# Recognition of a bacterial superoxide dismutase copper/zinc binding domain by a minibinder

The target is a bacterial protein containing a superoxide dismutase copper/zinc binding domain.

Target sequence: MRSIACAALFLSATGMILAQNSYARAAAKPVTVDIKNAQGQSVGTATLTPATKGVTIKIDIKNLPPGEHSIHIHQVAKCEPPDFKSAGPHFSGGGHAHEGMPAGDIPDFALIVAADGTAHASTVAPNVTLGTDENSVFSNGGTAIVIHAVAGGTGSGAPPRIACGVITKPE

Starting binder sequence: DEEDDEDESDEEFRRRMRRRYGLRPVRSRSGRPYLAFRDNGQTWYMPESQQDDALRQFYYRYLRRR

Computed backbone of the complex, before any changes:
Amino acid sequence: MRSIACAALFLSATGMILAQNSYARAAAKPVTVDIKNAQGQSVGTATLTPATKGVTIKIDIKNLPPGEHSIHIHQVAKCEPPDFKSAGPHFSGGGHAHEGMPAGDIPDFALIVAADGTAHASTVAPNVTLGTDENSVFSNGGTAIVIHAVAGGTGSGAPPRIACGVITKPE
Amino acid sequence: DEEDDEDESDEEFRRRMRRRYGLRPVRSRSGRPYLAFRDNGQTWYMPESQQDDALRQFYYRYLRRR
């Protein structure tokens, strides 16, 4: 009874293959990052997938303070509580410090945490990859996602780091 | 055809597609522009500046379901 459906699926599969070849194919499985607060408690996840340019980050948070929080990718794959300074500075990528924004910065985005402590967001980090190049989040043993106490940063100091999750290459 | 393309501006196309996929323009308390949408009973947010990438992904999902 499903032979006709198989023929239709056959044509759809051909179209999907061509569409996938014409547009960026996902080369790697999604990378899931557990994000923990200063007490070592999980406050949610970030899931990284390839975007047309950069990396899509889907963020699913519970138990963070309400408000707007900046979020960046940091240089070192270490999330040592309570201050997460072990994650180092924002991920620089290819080392073009004088060319402007670090690769780990996510333009025009702050995480909106609702009154119940939850957040659901999708954003693109346009200058990082999930590949093997110097802008890869897997460079130098990996990187870390850091969520800050407030949105925005100043030249005089970064806002405190309240949650962190290590990004390393999946097995 | 080409005349239809010239009559529909990029912004009109974006508005039509946002309505098609349920992407609602909103601003955060600090004034940052986002698109909000519903997924699995949750309200999700994405930066408005990234809308072209989002609309491309929704559009290709639509084509694959045909």

Every structure and every effect on binding described here comes from computation, not from experiment.

## The second helix and its approaches

The first mutant combines the binder replacements Q50A and Q57E, and it is a better predicted binder than the starting design. Q50, in a loop, hydrogen-bonds to the target's T123 and the backbone of V124, whereas alanine merely rests against V124. In the second helix, Q57 has no lasting contact, but glutamate forms a salt bridge with the target's R25 and touches T56.

The binder also repositions, bringing its M46 against the target's S122 and its F58 and Y62 against the target's K58. This added packing may outweigh the lost hydrogen bonds, though neither replacement can be credited alone. Both are carried forward.

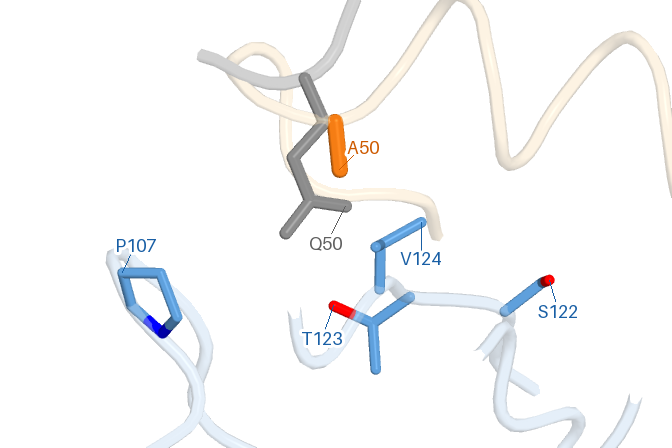
Q50A beside the target's S122, T123 and V124, with the old side chain in gray, the new one in orange and target residues in blue. In every panel, a dashed line is a polar contact in that particular model; the discussion ignores those that don't recur across predictions.

The pair S30D and P47F ranks worse than the best design so far. The binder's S30 hydrogen-bonds to the target's E68, and aspartate instead puts one negative charge beside another. On the binder's third strand, F47 keeps proline's contacts with the target's F109 and T123, adding D108 and a backbone hydrogen bond to S122. The pose changes, and the binder's S28 and S49 lose contacts with the target's I112 and D108, respectively. Repulsion is a plausible cause, but the bulkier ring may contribute.

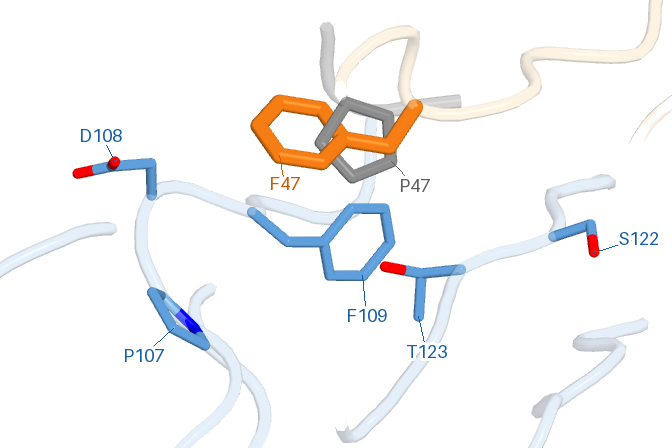
P47F among the target's D108, F109, S122 and T123.

Y59F, which removes a hydroxyl from the second helix, is expected to hurt. Neither ring contacts the target consistently, so there is no direct explanation. The binder does move, gaining contacts around the target's A51, T52 and T123 while its M46 leaves the target's S122.

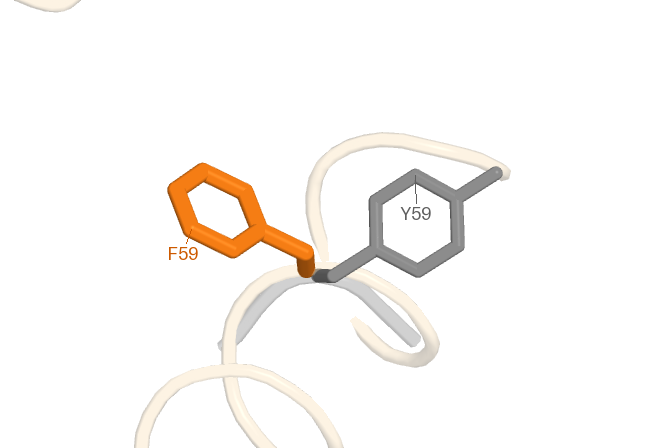
Y59F, with the old binder overlaid on the new pose and no target residue near enough to draw.

A54E is expected to enhance affinity. On the same helix, alanine lies against the target's S122, while the longer glutamate reaches V124. The pose adjusts, and the binder's S49 lets go of the target's D108. No salt bridge appears at position 54, so the benefit may come from glutamate's methylene groups meeting the valine. This mutant, carrying Q50A, A54E and Q57E, becomes the best design so far.

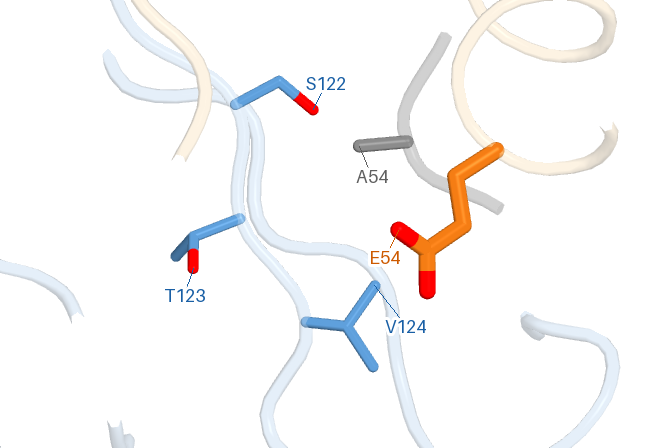
A54E next to the target's S122, T123 and V124.

## The third strand and the acidic N-terminus

With M46S, the predicted effect is strongly negative. The binder's methionine lies against the target's S122, and serine trades that packing for a hydrogen bond to the same residue's backbone. The binder's S49 regains its bond to the target's D108, but its R32 and D53 lose the target's F109 and T52. New hydrogen bonds apparently cannot make up for the loss of a large nonpolar side chain here.

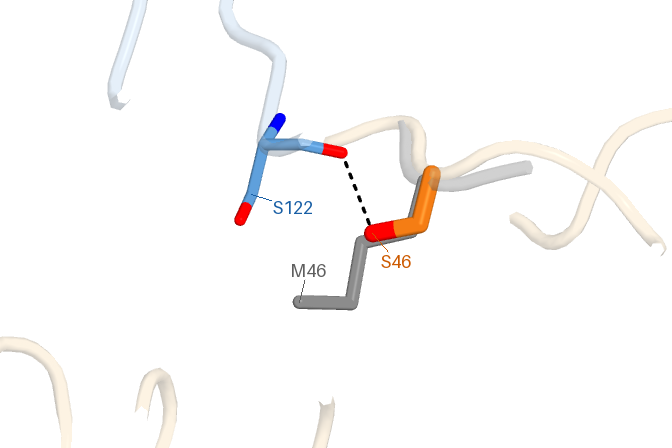
M46S beside the target's S122.

E6W leaves the ranking essentially unchanged. Neither glutamate nor tryptophan holds onto the target from this acidic stretch of the binder, and the loss of packing between the binder's S28 and the target's I112 carries no evident cost. A large aromatic group seems to offer little without a surface to settle on.

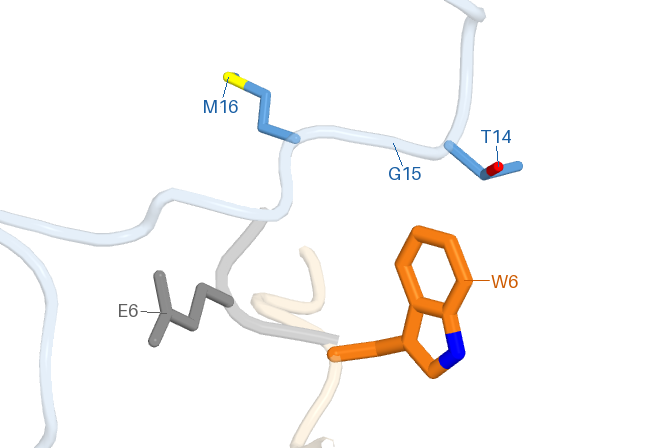
E6W near the target's T14, G15 and M16, with the old binder overlaid on the new pose.

Q42R is an equally good predicted binder. Glutamine on the third strand both touches the target's H120 and hydrogen-bonds to it, whereas arginine only touches it. That hydrogen bond therefore looks dispensable.

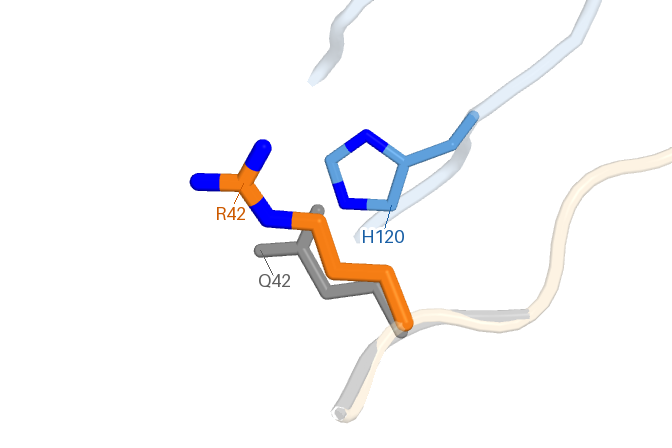
Q42R against the target's H120.

## The contacts with target V124, E68 and I112

Replacing the binder's E54 with glutamine, E54Q, has a neutral predicted effect. The two side chains are nearly the same shape, and both lie against the target's V124. This supports the idea that reach and packing matter more here than negative charge.

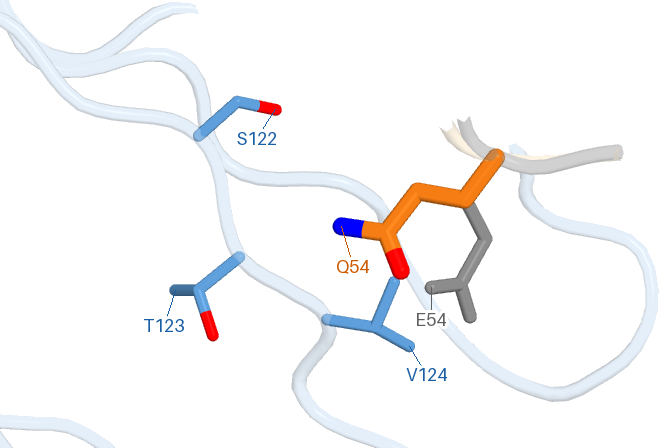
E54Q by the target's S122, T123 and V124, with the old binder overlaid on the new pose.

Together, S30L and Y62K make a much poorer predicted binder. Leucine retains the backbone hydrogen bond to the target's E68, but presents hydrocarbon to the carboxylate in place of serine's hydroxyl. In the second helix, Y62 lies along the target's K58, while lysine, which shares that residue's charge, finds no lasting partner. The pose moves and the binder's F58 also leaves the target's K58. Two separate patches are disturbed, and either could account for the decline.

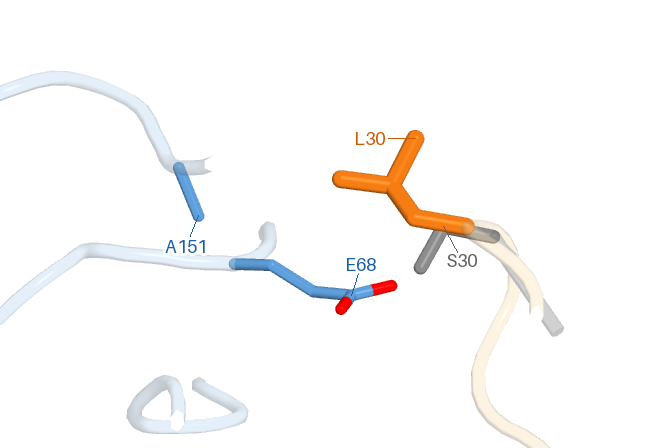
S30L near the target's E68 and A151.

The mutant with S28P and Y45W also ranks far worse. On the binder's first strand, S28 hydrogen-bonds to the target's E68 and touches I112; proline does neither. The binder shifts and its R29 and S30 release E68 too, although its R32 gains a salt bridge with the target's D108. W45 preserves tyrosine's packing on the target's I112 and its backbone bonds to H120 and S122. The lost contacts point toward the proline, which restricts the backbone and cannot donate a hydrogen bond, but the larger ring is not cleared.

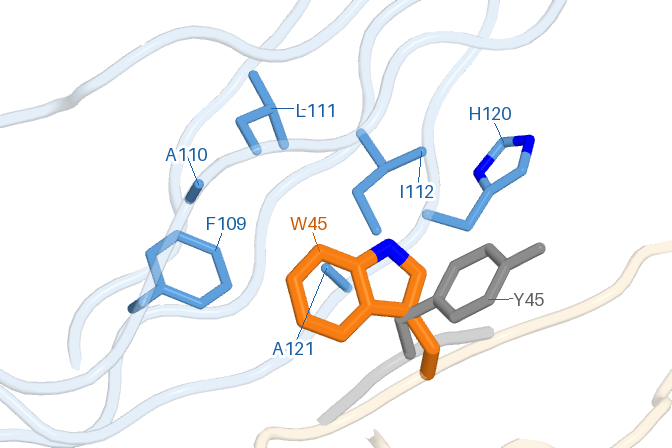
Y45W among the target's F109, A110, I112, H120 and A121.

Y45F is expected neither to help nor to hurt. Phenylalanine covers the target's I112 and maintains the strand-to-strand hydrogen bonds with H120 and S122, while the binder's P47 picks up a contact with the target's D108. The ring and backbone appear sufficient without the hydroxyl.

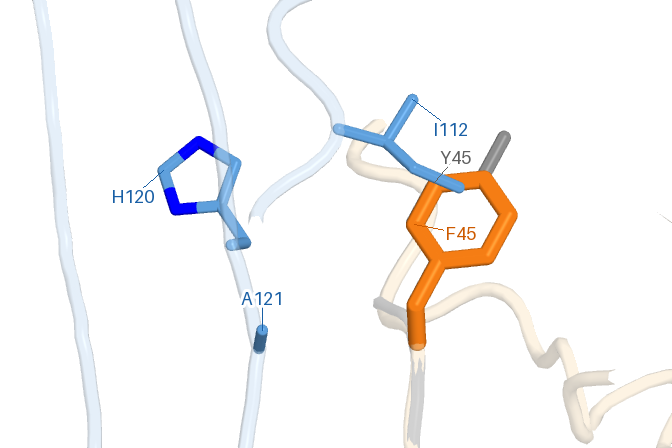
Y45F alongside the target's I112, H120 and A121.

R29L with D53N ranks about level with the best design so far. The binder's residue 29 holds the target's E68 through its backbone, which leucine can do as well as arginine. In the second helix, asparagine keeps aspartate's hydrogen bond to the target's T52. Both positions lose a charge without losing a contact, which probably explains the tolerance.

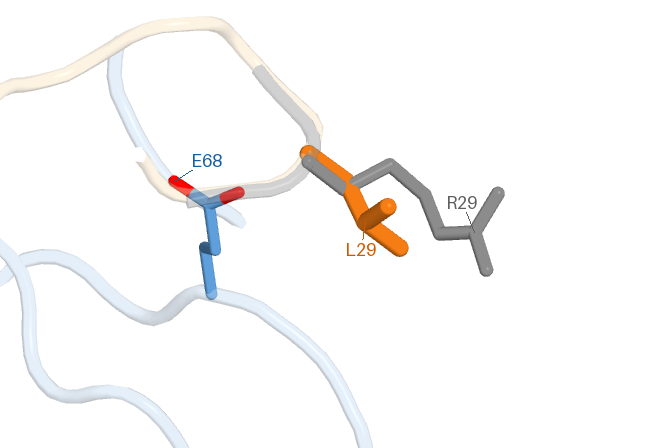
R29L beside the target's E68.

## Around target K58 and T52

The combination of E57H and F58L is expected to reduce affinity sharply. In the best design so far, the binder's E57 no longer has a stable partner, and histidine gains a hydrogen bond to the target's K58. However, the binder's F58 lies against the target's K58 and S122, and leucine holds neither.

As the pose changes, the binder's W44, E54 and R61 lose their packing on the target's K58, V124 and T49, respectively, and new hydrogen bonds to the target's T52 and S122 do not compensate. The phenyl ring may brace this whole region, although its removal is not tested alone.

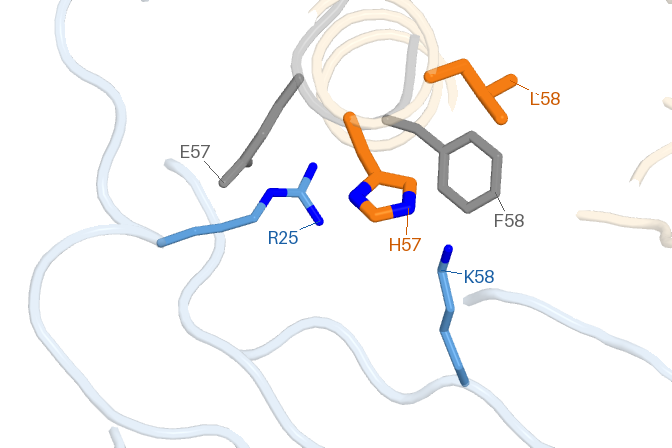
E57H and F58L with the target's R25 and K58, the old binder overlaid on the new pose.

W44Q ranks far worse, and the complex can no longer be modelled with confidence. From the third strand, tryptophan spans the target's K58, H120 and A121. Its broad, flat ring suits the hydrocarbon stem of a lysine and the neighboring strand surface, which a smaller, polar glutamine is unlikely to cover. The result suggests that W44 anchors the interface.

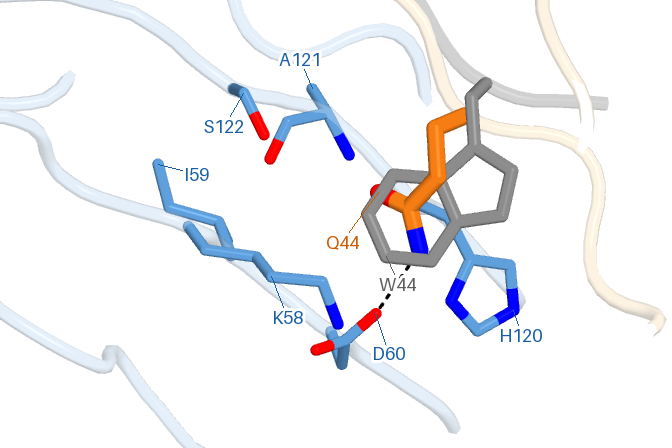
W44Q amid the target's K58, D60, H120, A121 and S122.

The charge reversal E57R makes no appreciable difference to predicted binding. Where glutamate has no regular contact, arginine touches the target's A51 and hydrogen-bonds to T52, and the binder's E54 gains a bond to the target's T56. Such polar contacts may barely repay the cost of shedding water and immobilizing a flexible side chain.

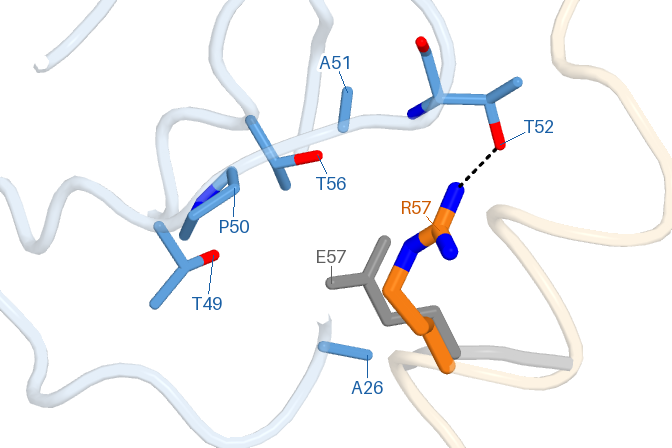
E57R near the target's A51, T52 and T56.

Another reversal, D53K, is expected to hurt considerably. The binder's aspartate hydrogen-bonds to the target's T52, whereas lysine only leans against it. Since asparagine keeps the bond and is tolerated alongside R29L, the position seems to favor a short hydrogen-bond acceptor, whether charged or neutral.

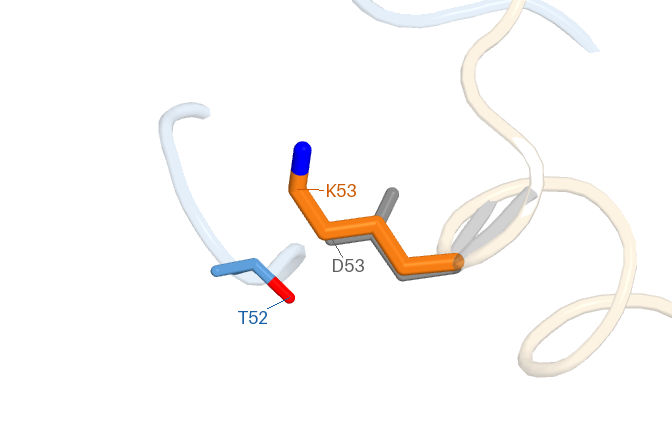
D53K beside the target's T52, with the old binder overlaid on the new pose.

## The flanks of the strand pairing

The mutant bearing S28A and R32F is a poorer predicted binder. Without serine's hydroxyl, the binder's residue 28 hardly reaches the target's E68 or I112. On the second strand, F32 retains arginine's packing on the target's F109 and A110 and adds D108, placing a nonpolar ring by an acidic residue. Either replacement could be responsible, though both mutants that remove S28 lose its bond to E68 and rank lower.

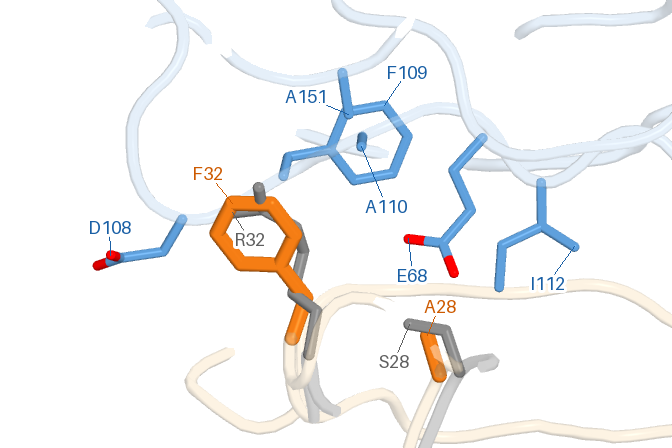
S28A and R32F with the target's E68, D108, F109, A110 and I112.

For E54P, the predicted effect is negative and large. Proline gives up the contact with the target's V124 and, lacking a backbone amide hydrogen, probably distorts the second helix. The binder shifts, and its D53 and S28 lose the target's T52 and I112. Hydrogen bonds from the binder's S49 and E57 to the target's D108 and T52 fail to offset this.

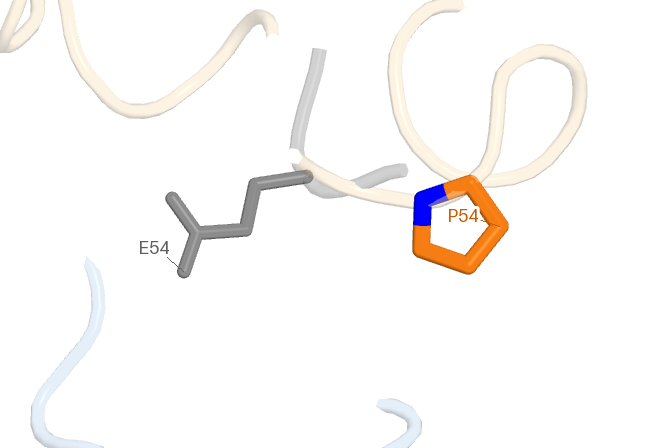
E54P, with the old binder overlaid on the new pose and no target residue within drawing range.

S30N ranks much the same as the best design so far. Asparagine preserves both the backbone and side-chain hydrogen bonds to the target's E68 and adds some packing against it. Unlike the aspartate and leucine in the earlier double mutants, it can donate a side-chain hydrogen bond, which likely explains why it is accepted.

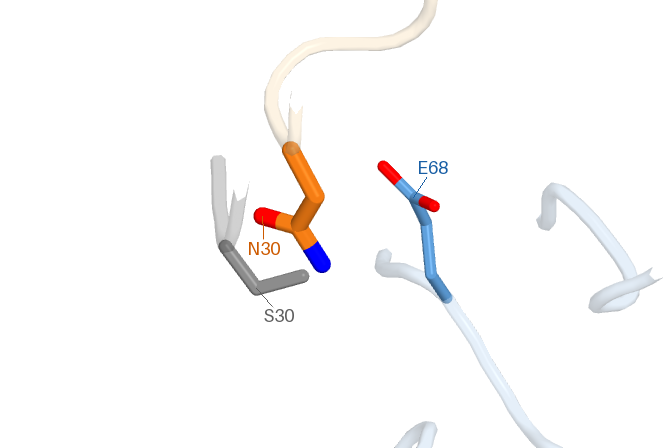
S30N beside the target's E68.

## What the target wants from a binder

The best design overall carries Q50A, A54E and Q57E. It ranks far better than the starting design, and its interface is predicted with confidence.

Final binder sequence: DEEDDEDESDEEFRRRMRRRYGLRPVRSRSGRPYLAFRDNGQTWYMPESAQDDELREFYYRYLRRR

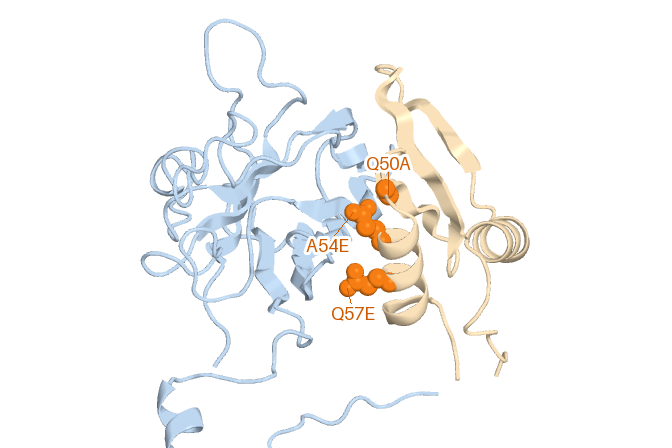
The whole final complex, with the target in pale blue, the binder in pale orange and the side chains that differ from the start as orange spheres.

The predictions favor a binder strand that pairs with the target's H120 and S122 and carries large, mostly nonpolar side chains. Tryptophan at binder position 44 covers the target's K58, H120 and A121, tyrosine or phenylalanine at 45 covers I112, and methionine at 46 meets S122. Nearby, the binder's R32, Y34 and P47 gather around the target's F109.

On one flank, the target's E68 is best served by neutral hydrogen-bond donors: serine at binder position 28, serine or asparagine at 30, and the backbone of 29 and 30. On the other, the favored helix offers aspartate or asparagine at 53 for the target's T52, glutamate or glutamine at 54 for V124, and aromatic rings at 58 and 62 for the target's K58, though the evidence for those rings comes from double mutants. The binder's Y59 is also preferred, for reasons that remain unclear.

Binder positions 6, 29, 42 and 57 tolerate quite different side chains. The predictions argue against small or polar substitutes for W44 and M46, lysine at 53 and proline at 54, and, less certainly, against proline at 28 or an acidic or nonpolar residue at 30. Extra hydrogen bonds are not expected to help when they come at the cost of the central packing.